# A nanobody on the helical face of an MPN domain

The surface we are looking at is largely helical, with aromatic side chains set among charged and polar ones. It belongs to an MPN domain-containing protein from Candidatus Hadarchaeia, and the binder covering it is a nanobody. All the structures and binding outcomes here come from computation, and none has been measured.

Here is the target: MKLRIKSSDIRKIEGHALESFPNECVGLMIGKTQKNVFETIEVVRAKNTLNSPVAFEADPQFVYDVYKDAEKRGLQLIGIYHSHPNLRAYVSARDAEFMKFWGRLVWLILGVGRDEIVERKAFMMKDGKVYEVEVEIVGS

And here is the starting nanobody: QVQLVESGGGLVQAGGSLRLSCAASGSIDSDSIMGWYRQAPGKQRELVAAINYDRIALYADSVKGRFTLSRDNAKNTVYLQMNSLKPEDTAVYYCNVLQRKQYWGQGTQVTVSS

This is the structural model for those sequences.
């Protein structure tokens, strides 16, 4: 399985993570699924309603609206991204709960420092188990 | 339109239990999220627990292990079982349904005395 994302979109995500430091950021990835490829077509920033360096929560109304709007356009919500200030890109117990709740999505997690992206990794959950997903960055 | 009818709030001693119920009337989508928020005096409204249509629940860290949220899709009703209540759980609890827009109940007071 892989997450395919344009370099321009990854720069938007990384910019969001850096701007939000020392708080966690969150956003959405809209696109298409083809076999084992999750192709990102659009990224959308979301507001972290917790304003916390150790947790995030996206506004459920915003996520629902993005989800329904994508369906109208023949697209789907394929993933969520968020950042871990001063930590590496790993799935926390809290993240695993969100992955279970939001279902069949790819989760892009960024470890972020004050002035740099330390690490970025993607994950999915299947049968309650977390698996790493390849991130394929393509030209814009 | 969706209307929400909440019940089960009240006064309880620390360590006690309460069960909140919220029945939704009107058209409820099969991708709706139902749940509970709470607001203590002088604080922001916070998520307590949410449950999706597949009955997978998400809990705030402060209530995890003590509160259980369940959903009956046939009755469009959610239940919040609150165990091991603490004085810091004192708040107005609001039922919430999220689908095309958010719908809120009127709120029910939960008061936990020490």
């Amino acid at each position: 399985m892989k997450l395919r994302i344009k370099s321009s979109d990854i720069r938007k995500i990384e910019g969001h993570a850096l701007e939000s430091f020392p708080n966690e950021c969150v956003g959405l990835m809209i696109g298409k699924t083809q076999k084992n490829v999750f192709e990102t077509i659009e990224v959308v920033r979301a507001k972290n309603t917790l304003n916390s360096p150790v947790a995030f929560e996206a506004d459920p109304q915003f996520v629902y609206d993005v989800y329904k709007d994508a369906e109208k356009r023949g697209l789907q919500l394929i993933g969520i991204y968020h950042s871990h200030p001063n930590l590496r890109a790993y799935v926390s117990a809290r993240d695993a709960e969100f992955m279970k709740f939001w279902g069949r999505l790819v989760w892009l997690i960024l470890g972020v420092g004050r002035d740099e992206i330390v690490e970025r990794k993607a994950f999915m959950m299947k049968d309650g188990k977390v698996y790493e997903v390849e991130v394929e960055i393509v030209g814009s | 339109q969706v209307q929400l009818v909440e019940s089960g709030g009240g006064l309880v001693q620390a360590g006690g239990s309460l069960r909140l119920s919220c029945a939704a009337s009107g058209s409820i989508d099969s991708d709706s999220i139902m749940g509970w928020y709470r607001q203590a005096p002088g604080k922001q409204r916070e998520l307590v627990a949410a449950i999706n249509y597949d009955r997978i629940a998400l809990y705030a860290d402060s209530v995890k292990g003590r509160f259980t949220l369940s959903r009956d899709n046939a009755k469009n009703t959610v239940y919040l079982q609150m165990n091991s209540l603490k004085p810091e759980d004192t708040a107005v609890y609001y039922c919430n349904v999220l689908q095309r827009k958010q719908y809120w109940g009127q709120g029910t007071q939960v008061t936990v005395s020490s």

Numbering runs sequentially along each chain, with no antibody scheme. Substitutions are always in the binder, and each variant is built on and compared with the current lead, the best design so far.

## CDR3 and CDR2 at the edges of the site

We begin with R100G in CDR3. The arginine hydrogen-bonds to target Q61 through its backbone, and its positive charge lies near target K72. The variant ranks worse. The model cannot place it reliably, so any relief from charge repulsion is apparently not enough in this setting.

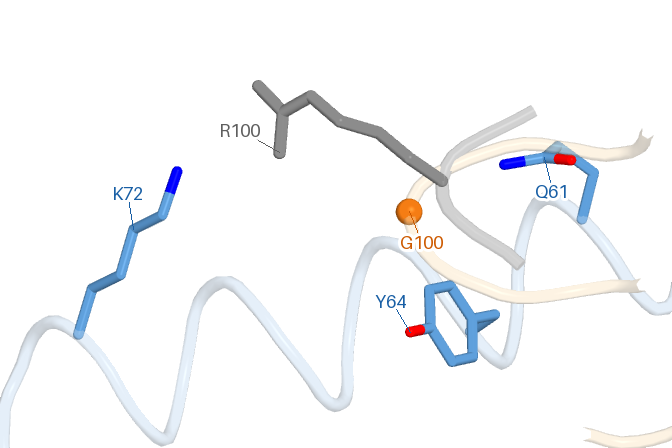
R100G beside target Q61, Y64 and K72, with the old side chain in gray, the new one in orange and target residues in blue. These views use one predicted model apiece and draw its polar contacts as dashes; only those that persist from model to model count as bonds in the text.

Next comes Y59G+K101Y. In CDR2, Y59 makes a backbone hydrogen bond to target R94, while K101 in CDR3 just grazes target Q61. The pair is predicted to be tolerated, ranking about level with the lead, which stays. Glycine keeps the backbone bond, the new tyrosine finds no lasting partner, and binder D29 and Q99 lose their contacts with target Y64. Neither original side chain seems central to the interface.

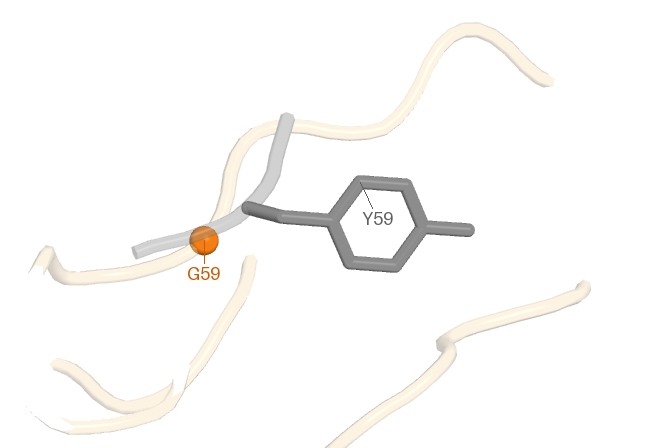
Y59G, with no target residue near enough to be drawn.

Now take I51P, at a CDR2 residue that only brushes target F101. This ranks far worse, and no dependable binding mode emerges. Proline restricts the backbone and lacks an amide hydrogen, so it may distort the strand carrying the neighboring contact residues.

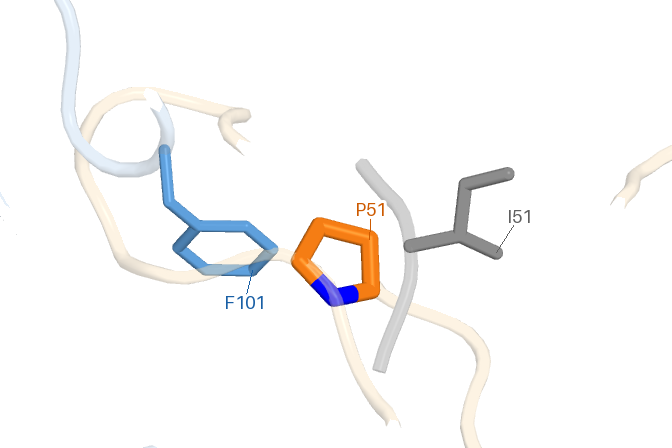
I51P laid onto the earlier design's pose, next to target F101.

## The aromatic patch around target F101

L58K changes a CDR2 leucine that rests against target E97, F98 and F101. The substitution is predicted to be severely damaging, and the nanobody's position becomes uncertain. Lysine could in principle pair with E97, but burying its charge against two phenylalanines probably costs more than that would return.

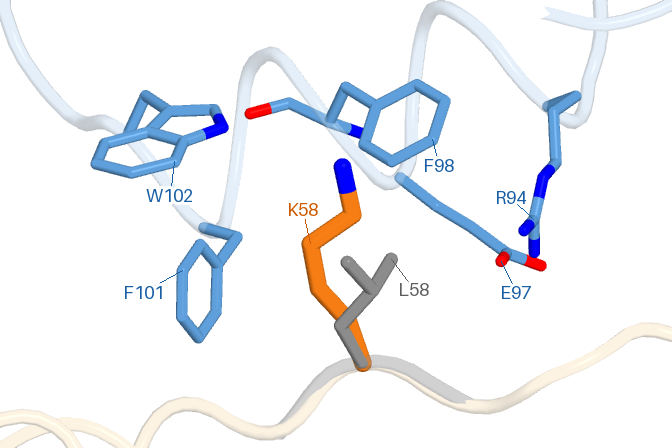
L58K laid onto the earlier design's pose, with target R94, E97, F98, F101 and W102.

What about L58P, replacing the same leucine against the same residues? It too ranks far worse, without a trustworthy placement. Proline is nonpolar, but it likely lacks the reach to cover the rings and may bend the strand.

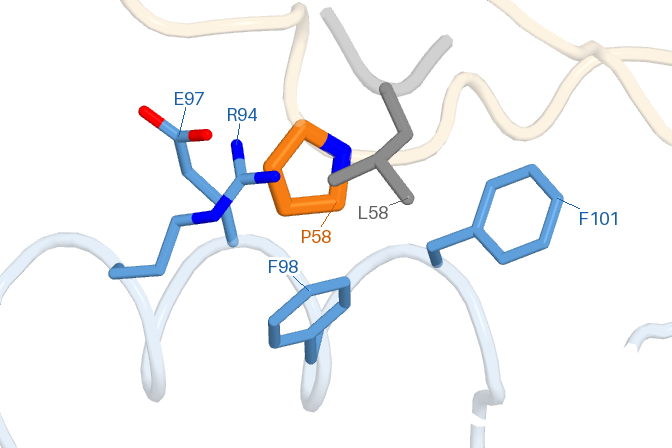
L58P laid onto the earlier design's pose, with target R94, E97, F98 and F101.

In CDR1, I33L alters a side chain nestled against target F101 and W102. The result ranks worse, and the model is unsure how it docks. Leucine has isoleucine's volume but branches farther from the backbone, which suggests that shape matters here as well as hydrophobicity.

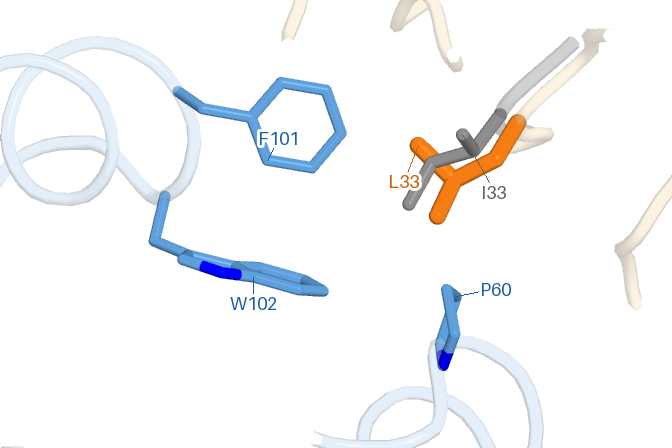
I33L with target P60, F101 and W102.

## CDR3 along target Q61 and Y64

Q99I replaces a glutamine lying against target Y64. It is predicted to be heavily damaging and leaves no reliable complex to inspect. Although isoleucine might seem a natural partner for a ring, a nonpolar residue branched so near the backbone may not suit this loop's conformation.

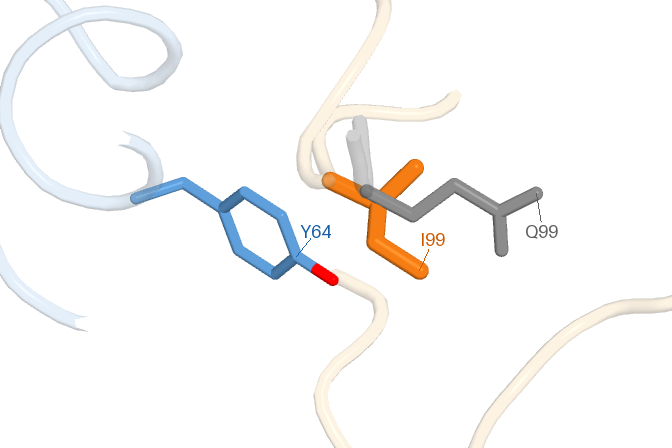
Q99I laid onto the earlier design's pose, beside target Y64.

Consider I51V+Q102P. I51 has its faint contact with target F101, while Q102 leans on target Q61 and hydrogen-bonds to it through the backbone. This variant ranks better and becomes the current lead. Valine still brushes F101, and proline stays against Q61 without the hydrogen bond. Binder D29 and Q99 lose their hold on target Y64, and binder R100 is no longer near target K72. Proline may stiffen CDR3 in a useful shape, but we cannot divide the credit between the substitutions.

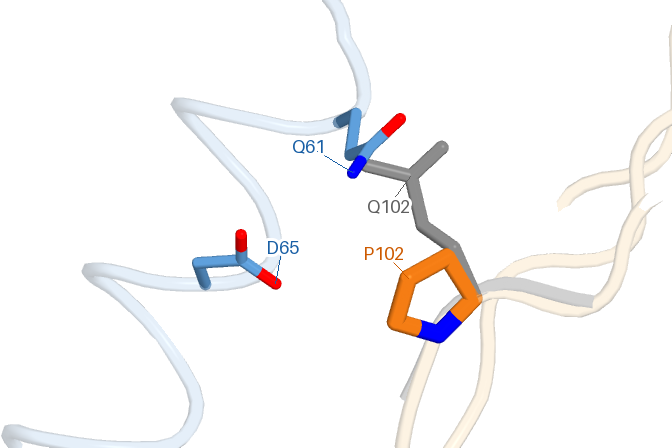
Q102P with target Q61 and D65, the old binder laid onto the new pose.

On this background we return to R100G, where the arginine's backbone now bonds to target Y64. This time the substitution is predicted to be advantageous, and it is carried forward. Glycine preserves that bond, while binder D31 gains contact with target Y67 and binder I33 with Y64. Perhaps the rearranged loop can now use glycine's backbone freedom. The same substitution can have opposite effects in different surroundings.

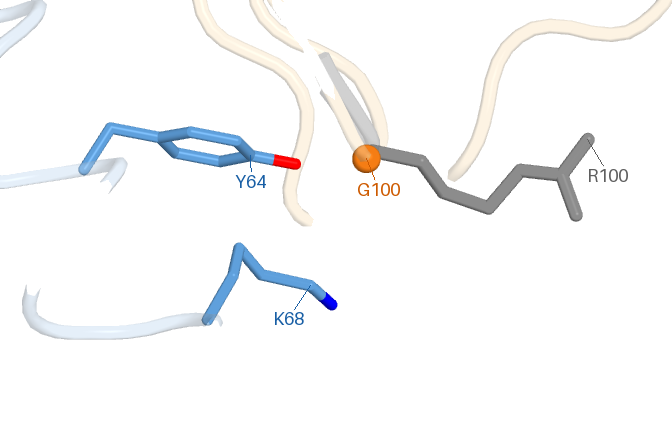
R100G with target Y64 and K68.

## Contacts across all three loops

L58F swaps the leucine, at this point touching target F98 and F101, for an aromatic residue. It ranks worse. Phenylalanine keeps both partners and also reaches target E57, so a wider footprint is no guarantee of improvement. The ring may simply fit less comfortably than leucine.

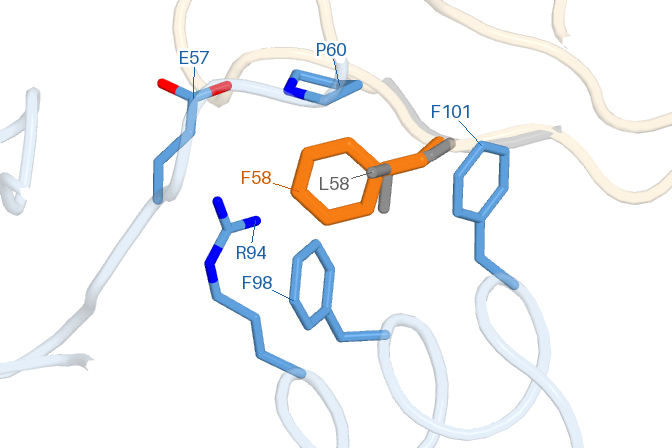
L58F with target E57, P60, R94, F98 and F101.

Over in CDR1, we try D31G. The aspartate lies against target Y67, hydrogen-bonds to it and forms a salt bridge with target K68, though it is also near the like charge of target E71. The prediction is that this change is damaging. Glycine makes no stable contact, so the aspartate's polar interactions appear to outweigh the repulsion.

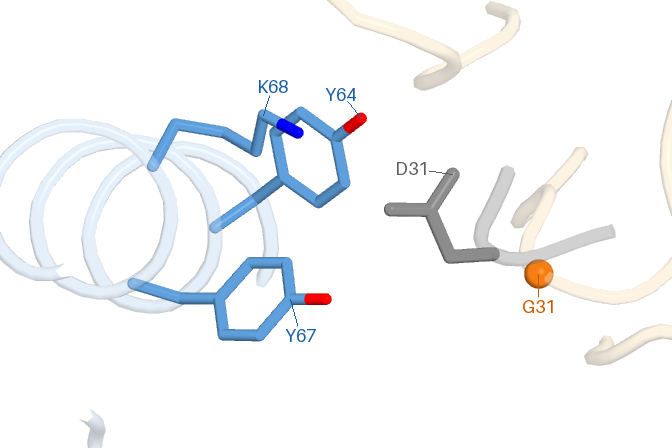
D31G with target Y64, Y67 and K68.

V51W+I56T changes CDR2 at the valine that skims target F101 and the isoleucine that lies along target K100. Together they rank far worse. Both contacts persist, but the nanobody shifts and binder D31 no longer rests on target Y67. Tryptophan may crowd the loop, or threonine may offer too little nonpolar surface; this pair cannot tell us which.

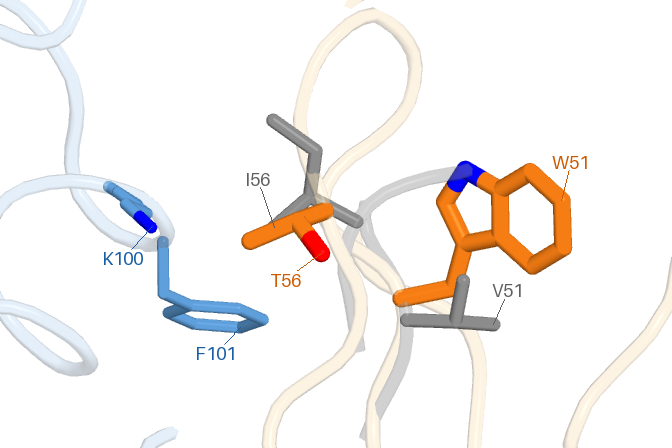
V51W+I56T with target K100 and F101.

Then we have L98A+P102L in CDR3, where L98 touches target Q61 and Y64, and P102 touches Q61. The combination is predicted to be damaging. Alanine retains only Y64, while the new leucine stays on Q61. Binder A50 gains contact with target P60 and binder N96 bonds to Q61, but D31 loses its packing against target Y67. Reduced coverage, a looser loop or both could be responsible.

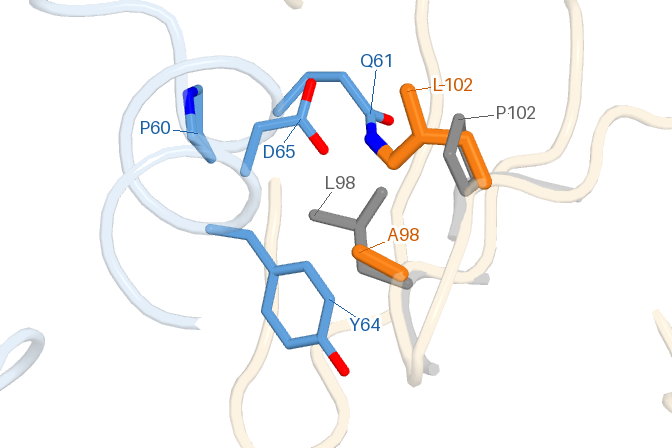
L98A+P102L with target P60, Q61, Y64 and D65.

## The CDR3 turn beside target Y64

G100M puts a side chain on the glycine whose backbone bonds to target Y64. The variant ranks far worse. The hydrogen bond disappears, methionine hardly meets the ring, and binder D31 again loses its packing against target Y67. With proline at 102, this turn seems to favor glycine over a long side chain.

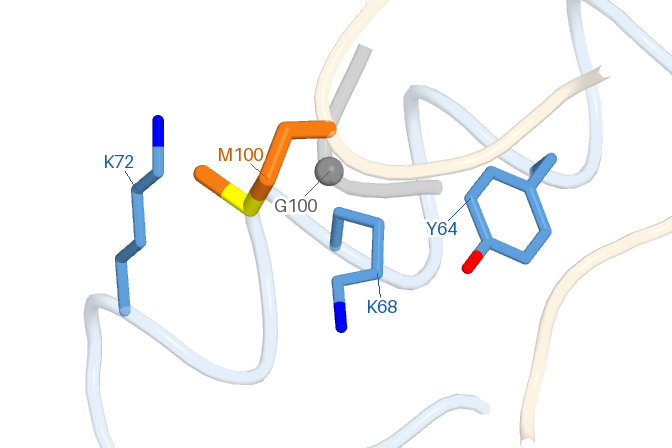
G100M with target Y64, K68 and K72.

Next door, Q99N shortens a glutamine that now only grazes target Y64. This is predicted to be advantageous, and it joins the current lead. Asparagine touches Y64 just as lightly, so the contacts do not explain the gain. It readily adopts turn conformations that isoleucine resists, which could account for both results at this position.

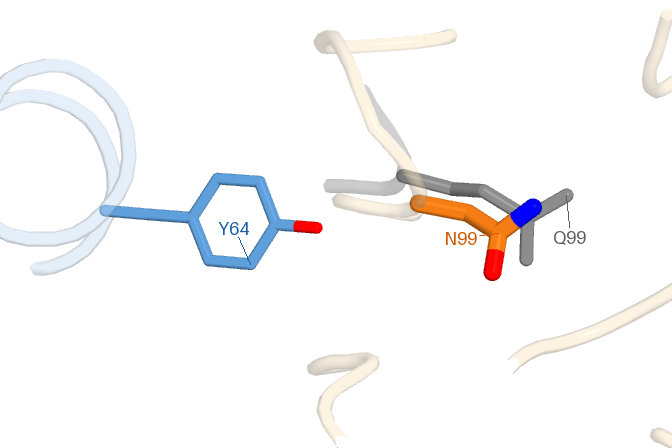
Q99N beside target Y64.

## CDR2 against target K100 and F101

We revisit L58K in the new lead, whose leucine sits against target E97, F98 and F101. Once more it ranks far worse, with no settled docking arrangement. The likely cost of a charge beside these rings seems unaffected by the remodeling of CDR3.

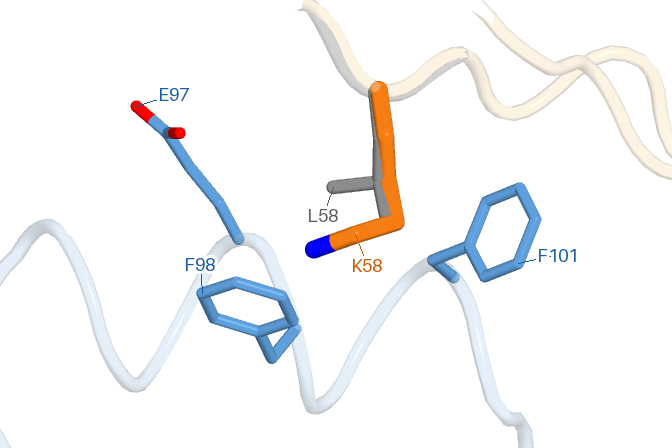
L58K laid onto the earlier design's pose, with target E97, F98 and F101.

I56M replaces an isoleucine that now contacts both target K100 and F101. The model predicts it to be strongly damaging and cannot position the variant with confidence. Methionine is hydrophobic too, but longer and more flexible, so isoleucine's compact branched shape may be what suits this spot.

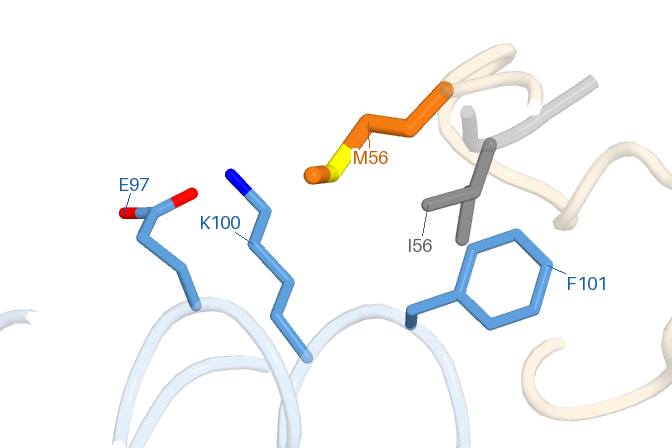
I56M laid onto the earlier design's pose, with target E97, K100 and F101.

## What this surface asks of a binder

The best design overall carries I51V+Q99N+R100G+Q102P. It ranks far better than the start, and its interface is predicted with confidence.

Its sequence is: QVQLVESGGGLVQAGGSLRLSCAASGSIDSDSIMGWYRQAPGKQRELVAAVNYDRIALYADSVKGRFTLSRDNAKNTVYLQMNSLKPEDTAVYYCNVLNGKPYWGQGTQVTVSS

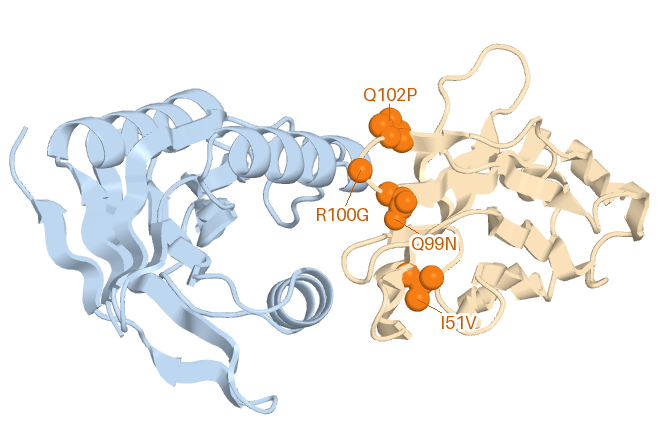
The final complex, with the target in pale blue, the binder in pale orange and the side chains that differ from the start as orange spheres.

Around target F98, F101 and W102, the predictions favor branched aliphatic side chains: binder I33, I56 and L58. Binder A50 and N52 complete the cover over F101, with N52 bonding to its backbone. Even conservative swaps fare poorly in this patch.

Along the helix bearing target Q61 and Y64, they favor binder L98 against both residues, followed by asparagine at 99, glycine at 100 and proline at 102. The glycine's benefit appears only once I51V+Q102P is present. Binder D31 supplies a carboxylate for target Y67 and K68.

The framework contributes too, although these positions go untested. Binder D61 and K64 form salt bridges with target R94 and E97, respectively, while binder Y37, L47 and W104 meet target D59, P60 and Q61.

The predictions argue against a positive charge or a phenyl ring at binder 58, proline at 51 or 58, isoleucine at 99, a long side chain at 100 in the remodeled loop, and stripping the side chain from D31. Overall, they favor close-fitting nonpolar contacts on the aromatic patch, complementary charges at its edges, and a CDR3 shaped to present its backbone to target Y64.